Biochemist: The target is an ELM2 domain-containing protein from Alkaliphilus: MMELQLAKNKLVADNYTCVVVSKGVVCYTSVEKGIKPLMLPLMQDKNIFSNMVLADKIIGKAAALLVIYSGITKVYADTMSSEAKKIFEKNNVHYEYQVEVPYILNRDKTSICPIEKLVEKIDSPDDAYNEIKEFLIK

The starting antibody Fv, numbered sequentially along its heavy (H:) and light (L:) chains, is: VH: EVKLVESGEGLVKPGGSLKLSCAASGFTFSESHMSWVRQTPEKRLDWVAYIFGNGSKIYYADTVKGRFTISRDNARNTLYLQMSSLKSEDTAMYYCTRLSFNSREMIMIVWGTGTTVTVSS VL: DIVMTQSQKFMSTSVGDRVSVTCKASQNILGPVAWYQQKSGQSPKVVIYSGSNRKSGVPDRFTGSGSGTDFTLTISNVQSEDLAEYFCHQGFIVPTTFGGGTKLEIK

The predicted pose of the binder on its target:
């Protein structure tokens, strides 16, 4: 998994929150937290990450559904939720992680992340994209 | 240090063709997304095309789609714009730009010196 | 396509003044705009990106603000070297689009 290792190494070494690799080259990085690193490029072009490899600090259910939506084929996360694992297994996406958690919390660690709550009962990648998009636009 | 130098300026007739080049130095070219932006005689800035560092994604403005081809040679640190079926409205100063692409925006963080294309009968 | 409108084509000011260059998007954009400065005979250069980030070498007197559809480049304590044309730019949605420009003249 040379491309996935490149993405993971870049994420850790340069303290990014999100790294995408294609054809052995880092083609996208972000330091922004939350779902915006994936969502905003996808709003430009659904296929912008197609067949690419992702390393992210945190992958919950919302990010996992966006991975399926985008056509990303391999992922690494420092922290991955149990729901994200189930989505990747169901959709035959290769995944690796450092730590598994039952759910992703907000920054204050007082409740479930708002984006995770938004998609809690959504299983369709297209529906997740649309709901997250509407949430960000408001 | 970071430098972009365009070449290939020309005066061509409508329907003609021209190829622009952009020599890049001072950064890792193969890791950088690149773009062409043109400035009309009226000073309007129009984005033309962009290409990913590894060439995997290419995007065109509708006004040039099917007529222009953006390409890159990472071994030679060179960006290209092949223009065909040229129209008078393609008359402009053409800039090669280095892009910064992040979660919020795509930005032309470095601009070349520009090269002039004139389409006139 | 998102149309970026700079309603003031020309602005005249004096050294030491505060000036605001405005830019309006035809629809809500989720990101900031970038601002480019072009001096006569030169290529454009980015001065503000990602909302309020100044490019290296840009003085503190340049600030970017705004969200949604309304964006502003503010130049405080205007200096004679600020004579230039200023363009806003949305890089959020393809095709990426520029404002028509605002030429700042210094008395």
């Amino acid at each position: 998994m040379m491309e996935l290792q490149l993405a993971k190494n870049k994420l850790v070494a340069d303290n990014y929150t999100c790294v995408v690799v294609s054809k052995g080259v880092v083609c996208y990085t972000s330091v922004e937290k939350g779902i915006k690193p994936l969502m905003l490029p996808l709003m430009q072009d659904k296929n912008i990450f197609s067949n690419m490899v992702l390393a992210d600090k945190i992958i919950g259910k919302a990010a996992a559904l966006l991975v399926i939506y985008s056509g990303i084929t391999k992922v690494y996360a420092d922290t991955m939720s149990s729901e994200a694992k189930k989505i990747f297994e169901k959709n035959n996406v290769h995944y690796e992680y450092q730590v598994e958690v039952p759910y992703i919390l907000n920054r204050d660690k007082t409740s479930i992340c708002p984006i995770e709550k938004l998609v809690e009962k959504i299983d369709s990648p297209d529906d997740a994209y649309n709901e997250i998009k509407e949430f960000l636009i408001k | 240090e970071v430098k972009l130098v365009e070449s290939g300026e020309g005066l061509v007739k409508p329907g003609g063709s021209l190829k622009l080049s952009c020599a890049a130095s001072g950064f890792t070219f193969s890791e950088s997304h690149m773009s062409w932006v043109r400035q009309t005689p009226e000073k309007r800035l129009d984005w033309v095309a962009y290409i990913f560092g590894n060439g995997s994604k290419i995007y065109y403005a509708d006004t040039v789609k099917g007529r222009f081809t953006i390409s890159r040679d990472n071994a030679r640190n060179t960006l290209y714009l092949q223009m065909s079926s040229l129209k008078s409205e393609d008359t402009a100063m053409y800039y090669c730009t280095r892009l910064s692409f992040n979660s919020r925006e795509m930005i032309m963080i470095v601009w070349g010196t520009g090269t002039t294309v004139t389409v006139s009968s | 396509d998102i149309v970026m409108t700079q309603s003031q084509k020309f602005m005249s000011t004096s050294v030491g003044d505060r000036v605001s260059v405005t830019c309006k998007a035809s629809q809500n954009i989720l990101g900031p705009v970038a601002w480019y400065q072009q001096k006569s005979g030169q290529s454009p250069k980015v001065v503000i990106y990602s909302g309020s980030n100044r490019k290296s070498g840009v003085p503190d007197r340049f600030t970017g603000s705004g969200s949604g559809t309304d964006f502003t480049l503010t130049i405080s304590n205007v200096q004679s070297e600020d004579l230039a044309e200023y363009f806003c730019h949305q890089g959020f949605i393809v095709p990426t689009t520029f404002g028509g420009g605002t030429k700042l003249e210094i008395k």

Structural biologist: The structures are computed, so every binding effect is a prediction rather than a measurement.

Biochemist: Does H:N54I with H:S56T strengthen binding to the target?

Structural biologist: No, predicted binding gets far weaker. In CDR-H2 of the parent sequence, H:Asn54 hydrogen-bonds to the backbone of target Ser22, while H:Ser56 only grazes the target. The candidate has no reliable bound arrangement. Isoleucine's side chain cannot make that bond, a plausible cause, though the edits come together.

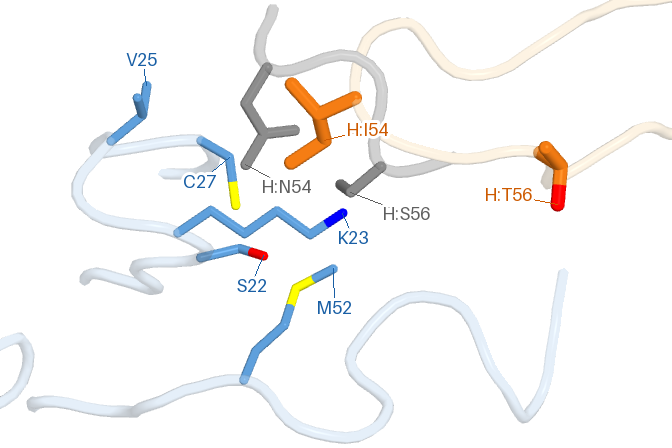
H:N54I and H:S56T near target Ser22, Lys23 and Met52, with old side chains gray, new ones orange and target residues blue. Only one of the repeated predictions is pictured each time, with dashes for its possible hydrogen bonds; the text goes by what most predictions agree on, which may be fewer bonds.

Biochemist: Following L:P95K, how does the binder compare with the parent sequence?

Structural biologist: It is predicted to bind better and becomes the parent sequence. L:Pro95 in CDR-L3 has no lasting target contact, whereas the lysine's backbone hydrogen-bonds to target Gln44. Nearby, L:Ile93 gains contact with target Pro41 and Ile48, although some hydrophobic contacts elsewhere disappear. Proline restricts the backbone and lacks an amide hydrogen, so removing it may matter more than adding a charge.

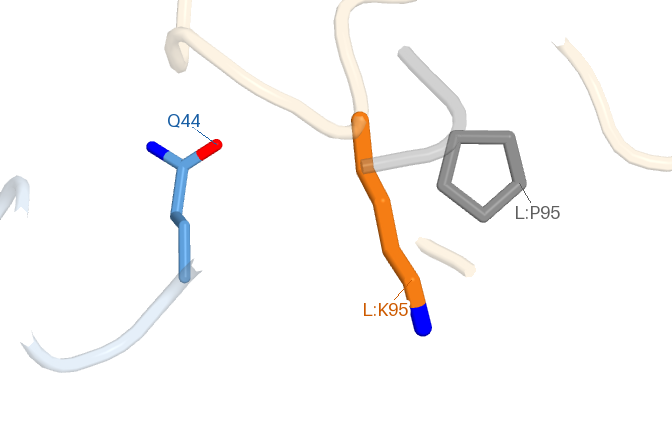
L:P95K beside target Gln44.

Biochemist: Does H:F52Y leave affinity intact?

Structural biologist: No, predicted affinity drops sharply. H:Phe52 in CDR-H2 rests against target Cys27 and Met52, and with tyrosine the binder cannot be placed with confidence. The only addition is a hydroxyl, which this nonpolar patch probably accommodates poorly.

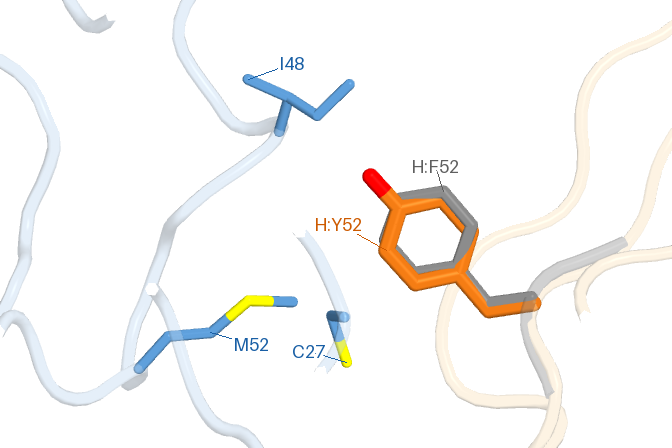
H:F52Y laid onto the parent's pose, with target Cys27, Ile48 and Met52.

Biochemist: How does the candidate with H:H33V, H:F52M and H:F101L compare in affinity?

Structural biologist: It is predicted to fall far short of the parent sequence. H:His33 in CDR-H1 touches target Cys27 and hydrogen-bonds to its backbone, H:Phe52 covers target Cys27 and Met52, and H:Phe101 in CDR-H3 meets target Tyr28. No dependable pose emerges once these rings are replaced. Disruption around target Cys27 could explain that, but no single edit can be blamed.

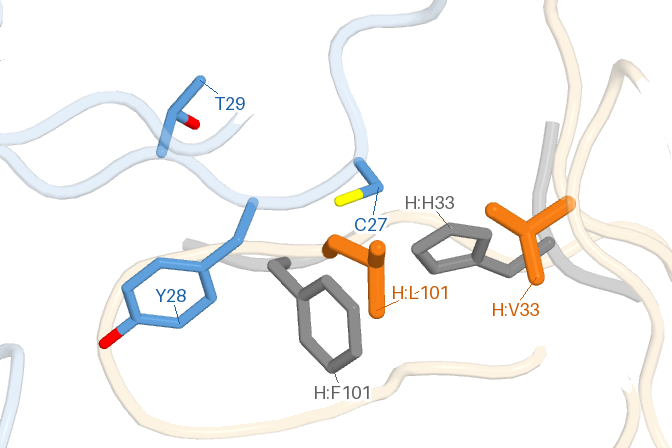
H:F101L and H:H33V with target Cys27, Tyr28 and Thr29.

Biochemist: Does H:F52W with L:T96S strengthen binding?

Structural biologist: Yes, it strengthens predicted binding, and both edits carry forward. H:Trp52 keeps the contacts with target Cys27 and Met52 and also reaches Ile48. Neither threonine nor serine at L:96 steadily touches the target. The larger ring may cover the hydrophobic patch better, but neighbouring CDR-L3 residues gain contacts too, so the light-chain edit could contribute indirectly.

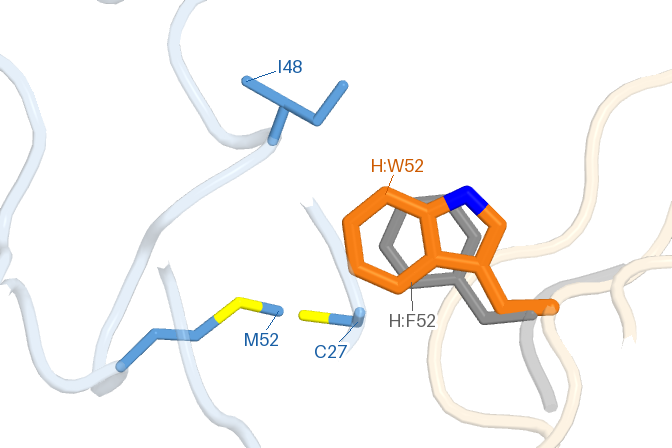
H:F52W with target Cys27, Ile48 and Met52.

Biochemist: Following H:F101S, how does binding compare?

Structural biologist: The candidate is expected to bind comparably, so the parent sequence stays. Serine gives up the ring's contact with target Tyr28, and H:Ser103 loses hydrogen bonds to target Ser30 and Glu32. Meanwhile, H:Arg104 settles against target Tyr28 and Leu40, which may compensate.

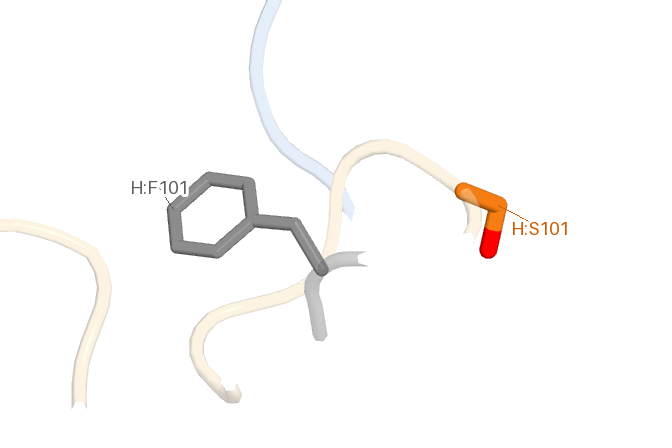
H:F101S, with the parent laid onto the candidate's pose.

Biochemist: Do H:E31F, L:F92I and L:V94T together leave affinity intact?

Structural biologist: No, computed affinity drops. Either residue at H:31 merely brushes target Val25. L:Phe92 lies against target Leu40 and Pro41, whereas isoleucine contacts Gln44 instead. L:Thr94 keeps valine's contact with target Gln44 and adds a hydrogen bond. The lost hydrophobic packing may outweigh that bond, though the individual effects are unresolved.

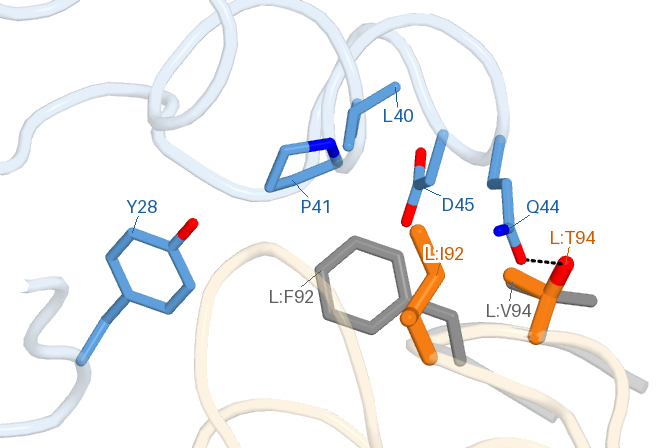
L:F92I and L:V94T with target Leu40, Pro41 and Gln44.

Biochemist: I would like to know how H:R104K compares with the parent sequence.

Structural biologist: It matches it closely in predicted affinity and is not kept. H:Arg104 in CDR-H3 forms a salt bridge with target Glu32. Lysine still touches that glutamate and stays positive but makes no bridge, suggesting the bridge itself adds little.

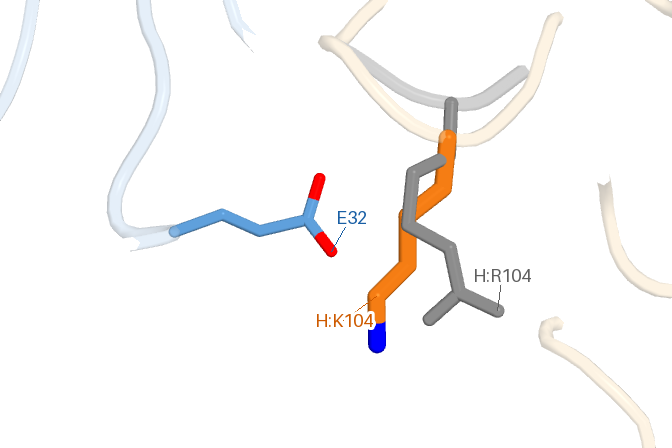
H:R104K beside target Glu32.

Biochemist: Does combining H:S56V, H:F101L and H:I109D strengthen binding?

Structural biologist: Yes, modelled binding strengthens, and this becomes the parent sequence. H:Val56 contacts target Lys23, as serine does. H:Leu101 trades the ring's contact with target Tyr28 for a backbone hydrogen bond to Thr29, while L:Ile93 picks up target Tyr28 and releases Gln44. H:109 has no persistent target contact before or after. The loops may be seated more favorably, but the credit belongs to the combination.

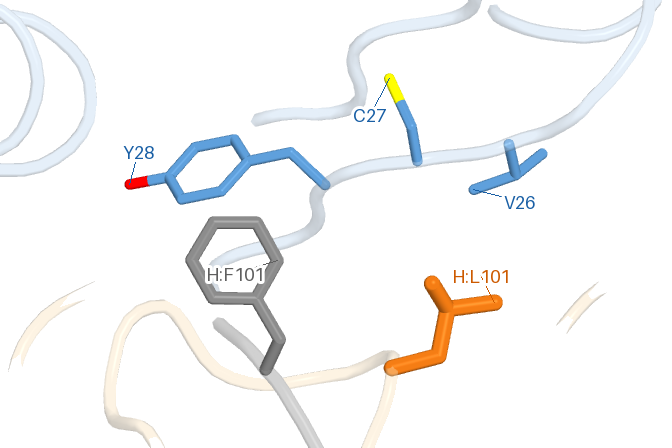
H:F101L near target Val26, Cys27 and Tyr28, with the parent laid onto the candidate's pose.

Biochemist: Following H:K57R and L:V94I, how does the binder compare?

Structural biologist: It is predicted to bind comparably, and neither edit is retained. H:Lys57 hydrogen-bonds to the backbone of target Asn47 and leans on Ile48. Arginine adds bonds to the target backbone at Ile48 and Ser50 and touches Met52. L:Ile94 engages target Gln44 just as valine does. Elsewhere, H:Arg104 comes close to the like charge of target Lys36, possibly offsetting the gains.

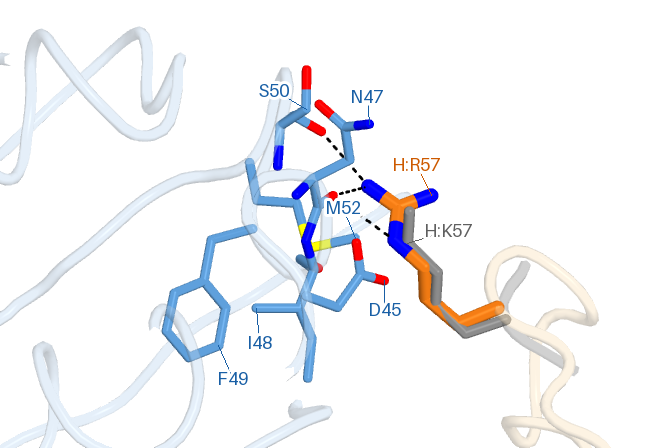
H:K57R with target Asn47, Ile48, Ser50 and Met52.

Biochemist: Does H:S103N leave affinity intact?

Structural biologist: Yes, predicted affinity is about the same, so the parent sequence stands. H:Ser103 now only skims target Thr29, and asparagine similarly skims Ser30 and Val31. With such marginal contact, this polar swap probably has little to gain or lose.

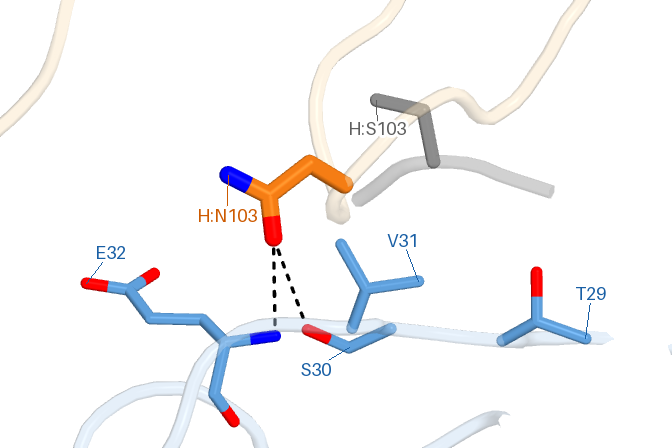
H:S103N with target Thr29, Ser30 and Val31.

Biochemist: How does the candidate with H:W52F and H:V56S compare in affinity?

Structural biologist: It falls short of the parent sequence in the prediction. Phenylalanine reaches the same target residues as tryptophan here: Cys27, Ile48 and Met52. H:Ser56 loses valine's contact with target Lys23, and L:Ile93 parts from target Tyr28. The bulkier pair may fit more snugly, although reverting both leaves their shares unknown.

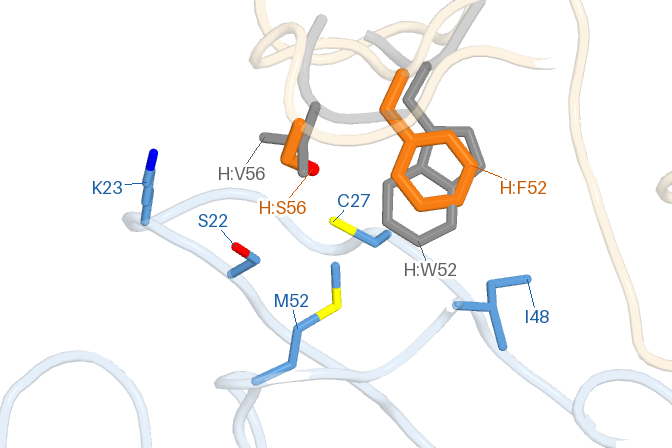
H:W52F and H:V56S with target Lys23, Cys27, Ile48 and Met52.

Biochemist: Does L:F92Q strengthen binding?

Structural biologist: No, predicted binding stays about the same, and the edit is set aside. L:Phe92 touches target Leu40 and Gln44. Glutamine loses the former but hydrogen-bonds to the latter, while L:Leu30 regains contact with target Leu136. A polar interaction can apparently stand in for the ring here.

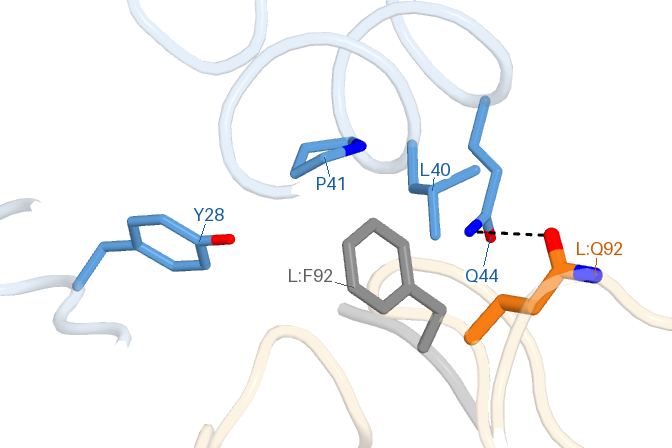
L:F92Q with target Leu40, Pro41 and Gln44.

Biochemist: Following H:K57W, H:R104V and L:F92L, how does binding compare?

Structural biologist: The candidate is predicted to bind far worse than the parent sequence. H:Trp57 still touches target Ile48 but loses the bond to Asn47. H:Val104 exchanges the salt bridge with target Glu32 for contacts with Tyr28, Leu40 and Pro41, and L:Leu92 scarcely reaches phenylalanine's partners. H:Tyr59 also loses its hydrogen bond to target Asp45. The new hydrophobic contacts seemingly cannot repay these combined losses.

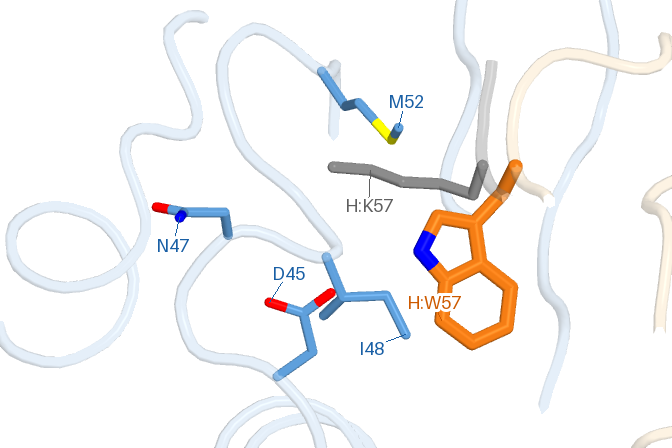
H:K57W with target Asp45, Asn47 and Ile48.

Biochemist: Which design is best overall?

Structural biologist: The one carrying H:F52W, H:S56V, H:F101L, H:I109D, L:P95K and L:T96S. Its interface is confidently modelled, and it is predicted to bind far better than the start: VH: EVKLVESGEGLVKPGGSLKLSCAASGFTFSESHMSWVRQTPEKRLDWVAYIWGNGVKIYYADTVKGRFTISRDNARNTLYLQMSSLKSEDTAMYYCTRLSLNSREMIMDVWGTGTTVTVSS VL: DIVMTQSQKFMSTSVGDRVSVTCKASQNILGPVAWYQQKSGQSPKVVIYSGSNRKSGVPDRFTGSGSGTDFTLTISNVQSEDLAEYFCHQGFIVKSTFGGGTKLEIK

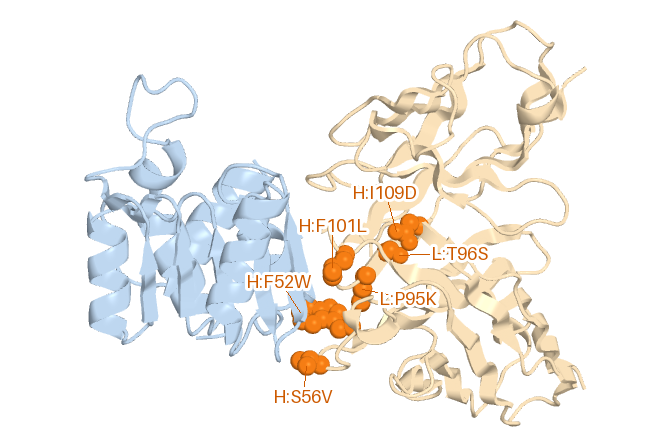
The final complex, with the target pale blue, the binder pale orange and side chains that differ from the start as orange spheres.

Biochemist: What does this target want from a binder?

Structural biologist: The predictions favor a large, mostly nonpolar ring at H:52 over target Cys27, Ile48 and Met52, preferably tryptophan with valine at H:56. Around it, they favor keeping the hydrogen-bonding side chains of H:His33, H:Asn54, H:Lys57 and H:Tyr59, which meet target Cys27, Ser22, Asn47 and Asp45, respectively. Arginine also serves at H:57. CDR-H3 holds target Thr29 through the backbone of H:Leu101 and H:Asn102, and either arginine or lysine suits H:104 beside target Glu32.

In the light chain, they favor backbone hydrogen bonds from L:94 and L:95 to target Gln44, with hydrophobic L:Leu30 against target Leu40 and Met43, and L:Ile93 against target Tyr28, Pro41 and Ile48. L:92 accepts phenylalanine or glutamine.

They argue against tyrosine at H:52 and proline at L:95. Hydrophobic replacements at H:33, H:54, H:57 and H:104, and aliphatic ones at L:92, also look risky, though that evidence comes only from combined edits.